The starting design is a 118-residue nanobody that sits against a patch of strands and loops on the ribosome maturation factor RimM from Peptoniphilus, touching it with all three CDR loops.

Target sequence: MKSKNDLTCIGEIINTFGIKGELKVRPFTDNIKRYSKLDYILLGQNKDSYEISSVRYDKGFVFLKLKGHDDINDVLKFKNSYLYIYDKDREKLPQGTFYVWDLIGKEVYDSNNEFLGILEKIDSYPANDVLVIKNENFRYYIPNVKEFVKDIGDVIIADPIEGMRE

Starting nanobody: ELQLVESGGGLVQAGGSLTVSCAASGFTFSRFLMGWSRQAPGKERELVAYIGALGYIKYEDTVKGRFTISRDNAKNTLYLQMNSLKPEDTAMYYCARLDVLDPDNGYWGQGTQVTVSG

Predicted structure:
């Protein structure tokens, strides 16, 4: 299902910040502190690799600096670029998950291989995100934790318990 | 009981086309991820394509653009239309109900032989 060479979209550069080359990033993760464990990032349509020289956090945003890009003029071109990591590198990060752009609409199956529905949305709560999976007649509300969400790849594998269906 | 019965295999010239099909019974076909695997002589079985309950499709790179997987949930039937066939496509083709956590360990039919000559 999932290849280690596949990419995960982990955020978007929404603007530059200051004059010293910081990039303001809107993160697509339930644990933004995971950015501090990254050594490099893939950027933009071409997925060019850039080493990360510093990471800081403020008000739910991630502020990145790229090695050798220490002036605002070096980084203006990155505005509105998406950030990616290889899936193999995602496995090395602390607990948590990253949303990908096209995660909404993925088919969801249980561990008995039976179709549960389509991922309709992800609701964020302080303790965890909740996957909202739509079936023809009902919805599942499945906490995005390893106990219930077994894999997120081409399809999502999740095992709801009684009480998660409405 | 679960049954998957493949048919439509045969001998075809390189560059030709062939459609194989699979009749499914004993389970709710429409609710499962289904696929085609193939095994050439002396090789390991490989997943060629799969199709989800609502039509999500993925192809192995070597067949992408040449093969088309489809399903008819009303008839409990899975199809693989194979175009621009090459001698390296020669294999036993198996219909599979896939294990979503381990696609190599799904339930397989008996297979139908496809032989591409020339």

Residues are numbered sequentially along each chain, not by an antibody scheme. The binder's CDR1 lies along target residues Asn113, Glu114 and Phe115. CDR2 offers backbone hydrogen bonds to the target's Glu107 and Tyr109 and side chains to its Asp154, while CDR3 rests on the target's Tyr109, Asn113 and Ile157.

Every structure and outcome here comes from comparing computed models, with nothing measured. Each round makes one or two swaps in the baseline, the best design so far.

## Round 1: D99Q and V100H

Do D99Q and V100H compromise recognition of the target? Yes, predicted recognition suffers badly.

In CDR3, Asp99 only grazes the target's Asn113, but Val100 nestles against target residues Tyr109, Asn113 and Ile157 and hydrogen-bonds to Asn113 through its backbone. The variant cannot be placed reliably on RimM. A larger, more polar histidine may fit poorly in the valine's spot, though either swap could be responsible.

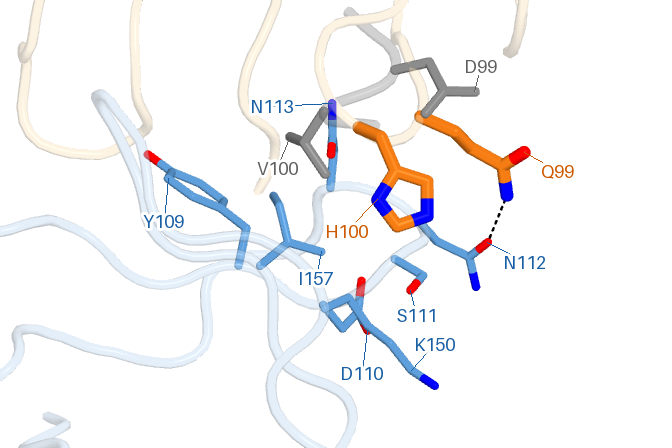
V100H and D99Q near target Tyr109, Asn113 and Ile157, with old side chains gray, new ones orange and target residues blue. Throughout, dashed lines are the polar contacts of just the one model drawn; only those that persist from model to model count as bonds in the text.

## Round 2: R31S and V100S

Is the variant with R31S and V100S a weaker or stronger partner? Much weaker, the prediction suggests.

Arg31 in CDR1 forms a salt bridge with the target's Glu114 and hydrogen-bonds to the backbone of its Phe115. Serine removes that charge, while the second serine takes away the greasy surface of binder Val100. No dependable binding arrangement emerges, so the contacts cannot say which loss matters more.

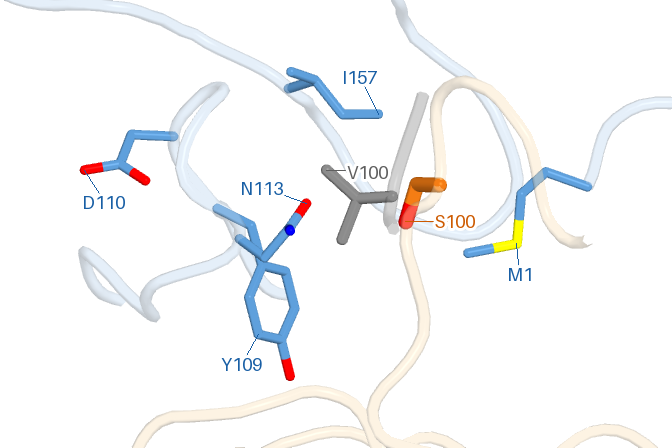
V100S overlaid on the earlier pose, beside target Tyr109, Asn113 and Ile157.

## Round 3: F32Y and V100G

Which direction does predicted affinity move with F32Y and V100G? Sharply downward.

Phe32 in CDR1 leans on the target's Asn113 and Glu114, and tyrosine adds a hydroxyl to its ring. Glycine deletes the side chain of binder Val100 and can loosen the loop. The binder's placement is again uncertain. All the variants so far lose this valine, which suggests that it matters, although none changes it alone.

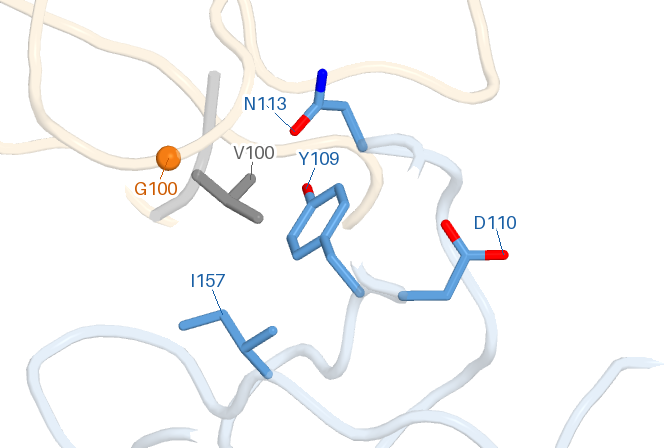
V100G superimposed on the earlier pose, with target Tyr109, Asn113 and Ile157.

## Round 4: L54A

Does L54A compromise recognition? No, predicted recognition improves, and this becomes the baseline.

Leu54 in CDR2 touches the target's Phe115 and makes a backbone hydrogen bond to its Glu107. Alanine keeps both interactions and also packs against target Glu107 and Ile118. Next door, binder Ala53 gains packing with the target's Tyr109. A shorter side chain making more contact suggests that the loop settles closer to the surface.

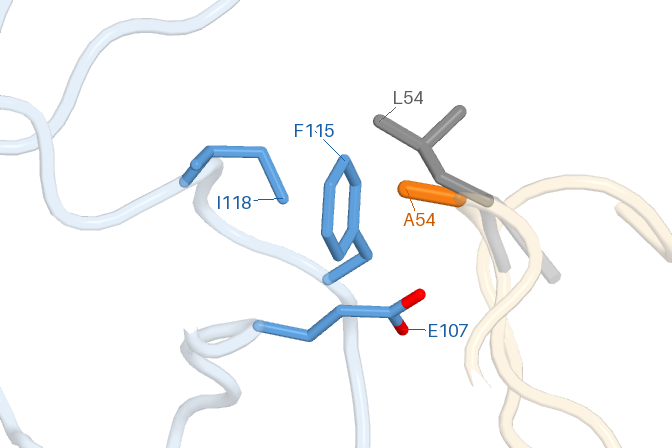
L54A among target residues Glu107, Phe115 and Ile118.

## Round 5: D99H

Does D99H make a weaker or stronger partner? Weaker, according to the model.

This CDR3 position only brushes the target's Asn113, whether it holds aspartate or histidine, so the contacts don't explain the drop. Aspartate might help through its charge or by shaping the loop.

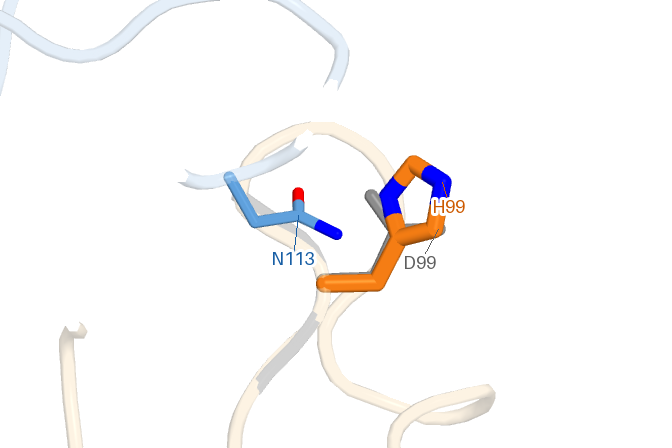
D99H next to the target's Asn113.

## Round 6: G52F and A53L

Where do G52F and A53L take the predicted affinity? A long way down.

In CDR2, Gly52 skims the target's Glu107 and Tyr109. Binder Ala53 hydrogen-bonds to both through its backbone and tucks against target Tyr109 and Phe115. With both positions enlarged, the model finds no convincing complex. A loop that binds through its backbone probably has little room for this much bulk.

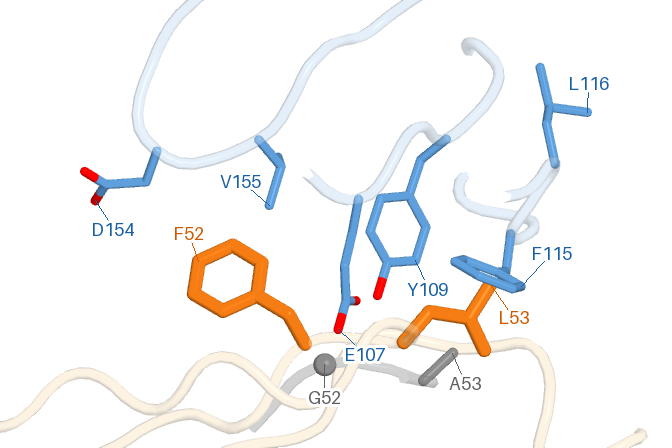
G52F and A53L laid over the earlier pose, near target Glu107, Tyr109, Phe115 and Asp154.

## Round 7: D99S and V100T

Is recognition compromised by D99S and V100T? Yes, severely so in the prediction.

Threonine has nearly the shape of valine, and binder Thr100 keeps the contacts with target Tyr109, Asn113 and Ile157, even adding a hydrogen bond to Asn113. Binder Ser99 stays as peripheral as the aspartate was. Nothing in these contacts accounts for the loss. Burying a hydroxyl against nonpolar neighbors may be costly, as may giving up Asp99.

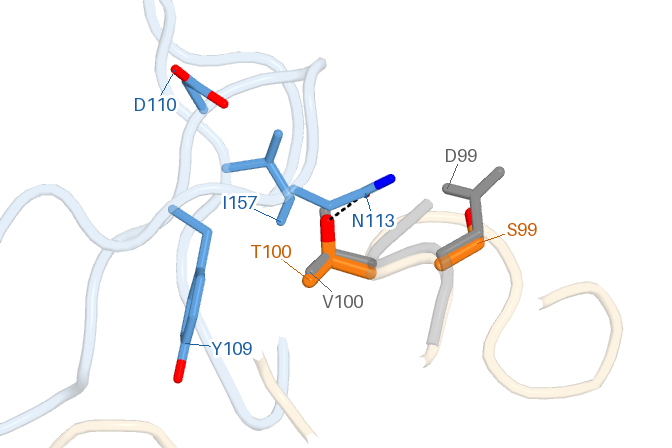
V100T and D99S facing target Tyr109, Asn113 and Ile157.

## Round 8: A53L

Is the A53L variant a weaker or stronger partner? Far weaker, it appears from the model.

Leucine preserves the alanine's contacts with target Glu107, Tyr109 and Phe115, but the rest of CDR2 changes. Binder Tyr50 loses its hydrogen bond to target Asp154, binder Lys58 stops packing there, and binder Ala54 leaves Phe115. A new contact between binder Tyr56 and target Val155 does not compensate. The leucine seems to make room for itself by displacing the loop.

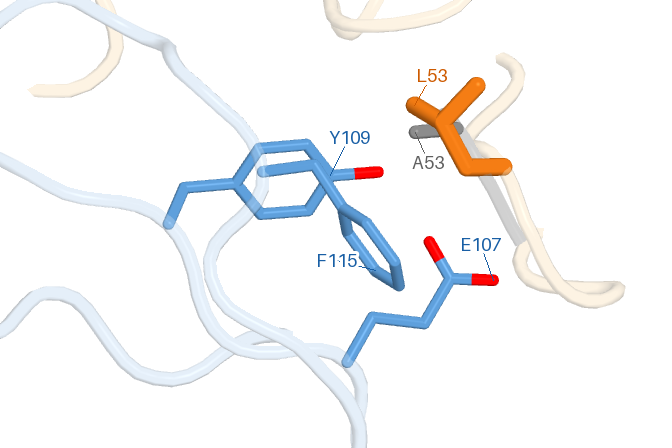
A53L beside target Glu107, Tyr109 and Phe115, with the old binder laid onto the new pose.

## Round 9: F32D and Y50L

Which way does affinity move with F32D and Y50L? Downward, as computed.

In CDR1, Asp32 scarcely reaches the target's Asn113, where phenylalanine packed on both Asn113 and Glu114. In CDR2, Leu50 cannot replace the tyrosine's hydrogen bond to target Asp154. Binder Arg31 also loses its backbone bond to target Phe115, although binder Leu98 gains one to Asn113. Either swap could hurt, and an added negative charge is a doubtful match for this acidic patch.

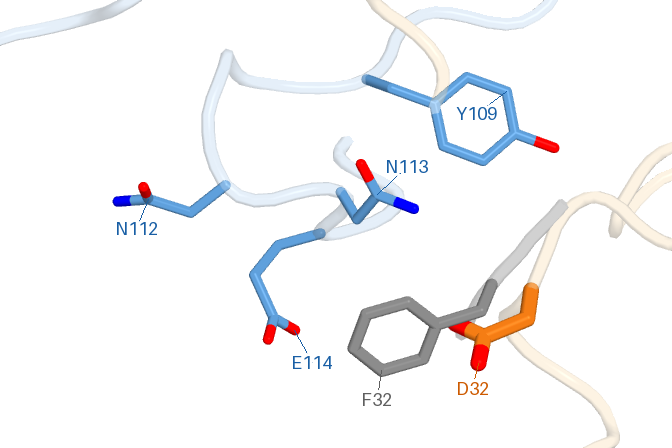
F32D near target Tyr109, Asn113 and Glu114.

## Round 10: A53V and D99T

Do A53V and D99T compromise recognition? Yes, the predicted loss is large.

Binder Val53 keeps the alanine's contacts, and Thr99 now packs on the target's Asn113, which also picks up contacts from binder Leu33 and Leu98. However, binder Ala54 loses target Ile118, and binder Val100 loses both its packing on target Tyr109 and its backbone bond to Asn113. The interface seems to trade valuable contacts for poorer ones.

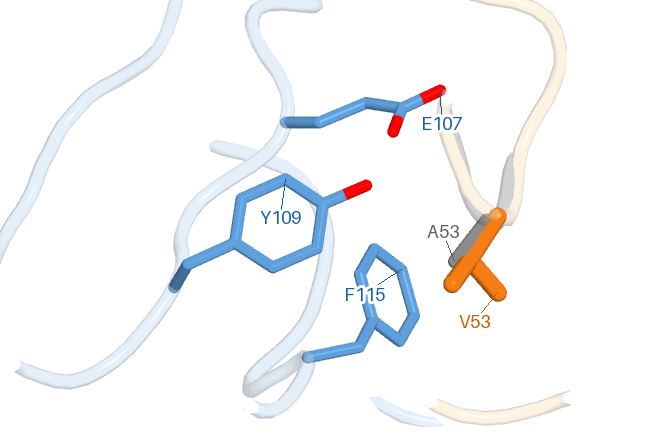
A53V against target Glu107, Tyr109 and Phe115.

## Round 11: G55A and D99Y

Do G55A and D99Y give a weaker or stronger partner? A much weaker one is predicted.

Ala55 in CDR2 retains the backbone bond to target Glu107, while Tyr99 in CDR3 reaches target Asn112. Despite some gains elsewhere, binder Tyr50, Ala54 and Val100 lose their respective contacts with target Asp154, Ile118 and Tyr109. Extra bulk in either loop may shift the whole binder.

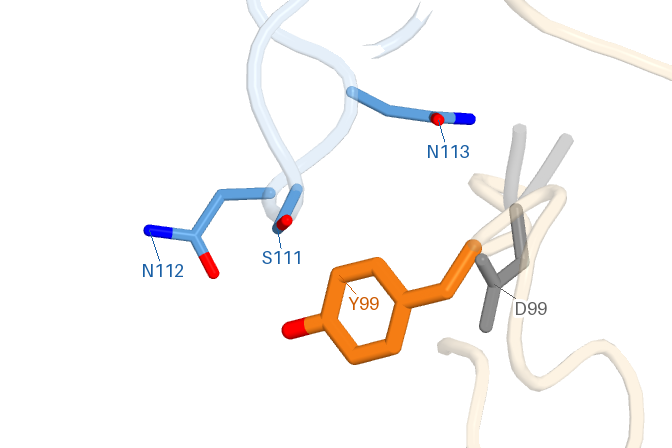
D99Y alongside target Ser111, Asn112 and Asn113.

## Round 12: A54K and L101F

Which direction does predicted affinity take with A54K and L101F? It stays about where it is, so neither swap is kept.

Binder Lys54 touches target Glu107, Phe115 and Ile118 just as alanine does, so small size may not be essential here. In CDR3, Phe101 keeps the leucine's contact with target Ile157 and adds Ser111 and Lys150. Meanwhile, binder Ala53 stops packing on target Tyr109. The swaps may each be neutral, or they may cancel out.

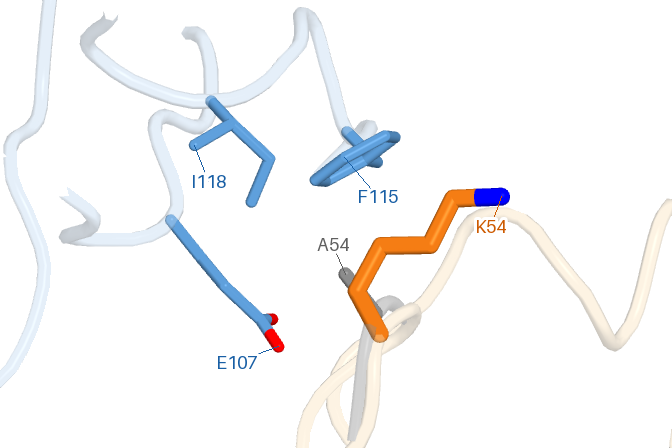
A54K with target Glu107, Phe115 and Ile118.

## Round 13: R31K and P103R

Do R31K and P103R compromise recognition? No, it improves in the model, and both swaps join the baseline.

Going into this round, binder Arg31 holds only a backbone-to-backbone hydrogen bond with target Phe115, which lysine preserves. In CDR3, Pro103 has no consistent contact, and arginine just grazes the target's Val155. Binder Lys58 stops packing on target Asp154. These contacts leave the gain unexplained, though an extra positive charge could suit the acidic surface.

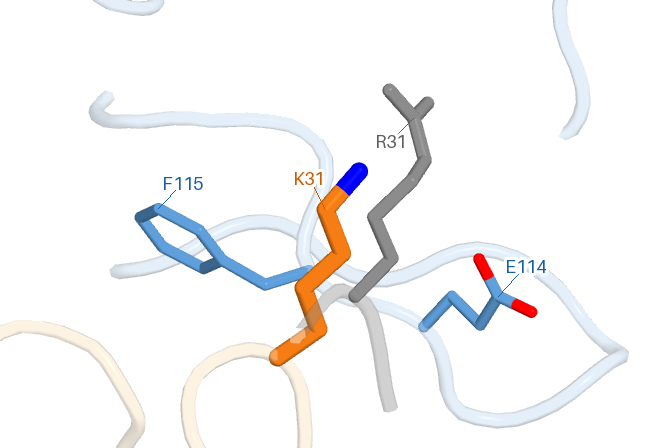
R31K beside target Glu114 and Phe115.

## Round 14: S30R and F32Y

Is the variant with S30R and F32Y a weaker or stronger partner? Apparently neither, by the prediction, and the baseline stands.

Position 30 in CDR1 makes no lasting contact as either serine or arginine. Binder Tyr32 stays on the target's Asn113 but gives up Glu114, which binder Lys31 now engages with packing and a salt bridge. It looks like an even exchange.

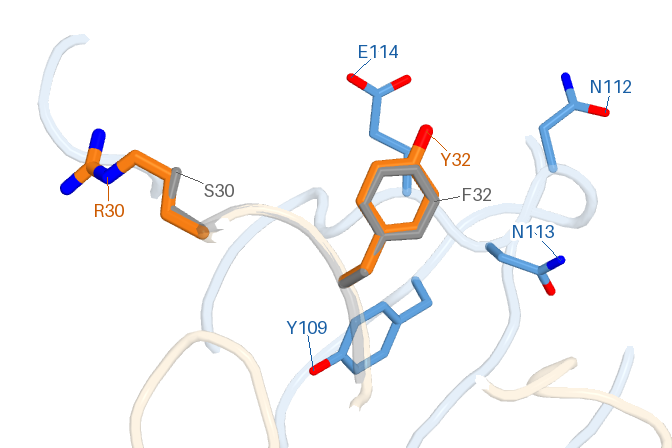
F32Y and S30R with target Asn112, Asn113 and Glu114.

## Round 15: L33M and L101S

Which way do L33M and L101S move the predicted affinity? Upward, and both are carried forward.

Met33 in CDR1 keeps the leucine's packing on target Tyr109 and extends to Val155. Ser101 in CDR3 gives up the leucine's packing on target Ile157, only brushing it and Asn113. Methionine's longer, flexible chain is a plausible source of the gain, but the swaps are not tested separately.

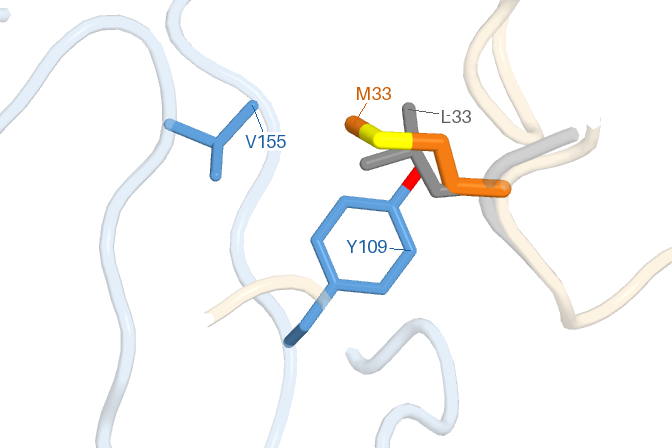
L33M with the target's Tyr109 and Val155.

## Round 16: K31Y and A53W

Do K31Y and A53W compromise recognition? Yes, predicted recognition falls steeply.

In the baseline, binder Lys31 pairs its backbone with that of target Phe115, and binder Ala53 fits against target Tyr109 and Phe115. The variant has no trustworthy placement. Crowding by tryptophan is the likely cause, given how leucine fares at position 53, though the tyrosine may contribute.

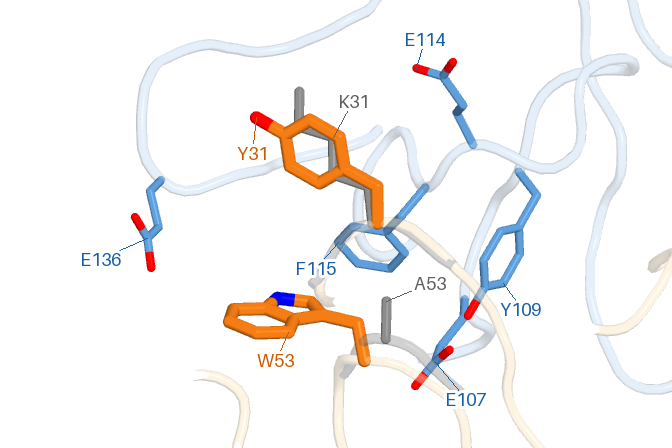
A53W and K31Y overlaid on the earlier pose, near target Glu107, Tyr109, Glu114 and Phe115.

## What RimM wants from a binder

The best design is the baseline from round 15, carrying R31K, L33M, L54A, L101S and P103R. It is predicted to be a far better partner than the starting nanobody, with a confidently modelled interface.

Final nanobody: ELQLVESGGGLVQAGGSLTVSCAASGFTFSKFMMGWSRQAPGKERELVAYIGAAGYIKYEDTVKGRFTISRDNAKNTLYLQMNSLKPEDTAMYYCARLDVSDRDNGYWGQGTQVTVSG

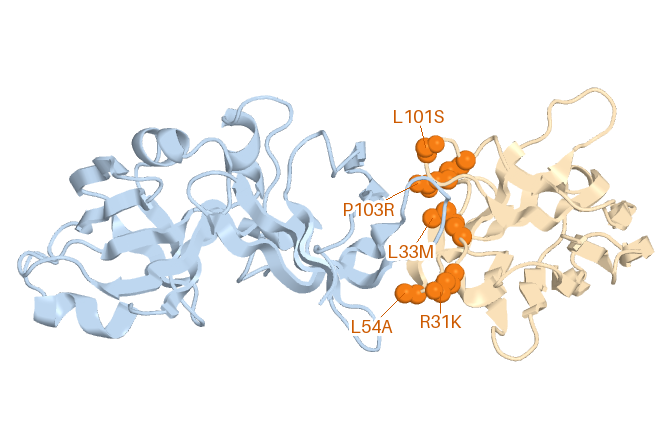
The final complex, with the target pale blue, the binder pale orange and side chains that differ from the start as orange spheres.

The predictions favor a CDR2 that lies close to the target, with the backbone of binder residues 53 to 56 hydrogen-bonded to target Glu107. Position 53 does best as alanine, and every variant that enlarges it fares far worse. Position 54 prefers alanine to leucine but seems to tolerate lysine.

Around the target's Tyr109, the favored side chains are nonpolar: binder Val100 also reaches target Ile157, and binder Met33 reaches target Val155. An aromatic ring at binder position 32 covers target Asn113, while the backbone at position 31 pairs with target Phe115. The target's Asp154 takes polar partners, with hydrogen bonds from binder Tyr50 and Tyr56 and, in the final model, a salt bridge from Arg103.

The predictions argue against bulk at binder position 53 and against replacing Asp99, despite its slight contact. They also discourage replacing Val100 or stripping the rings from positions 32 and 50, although that evidence comes from paired swaps. Judge any new contact by what it displaces elsewhere in the interface.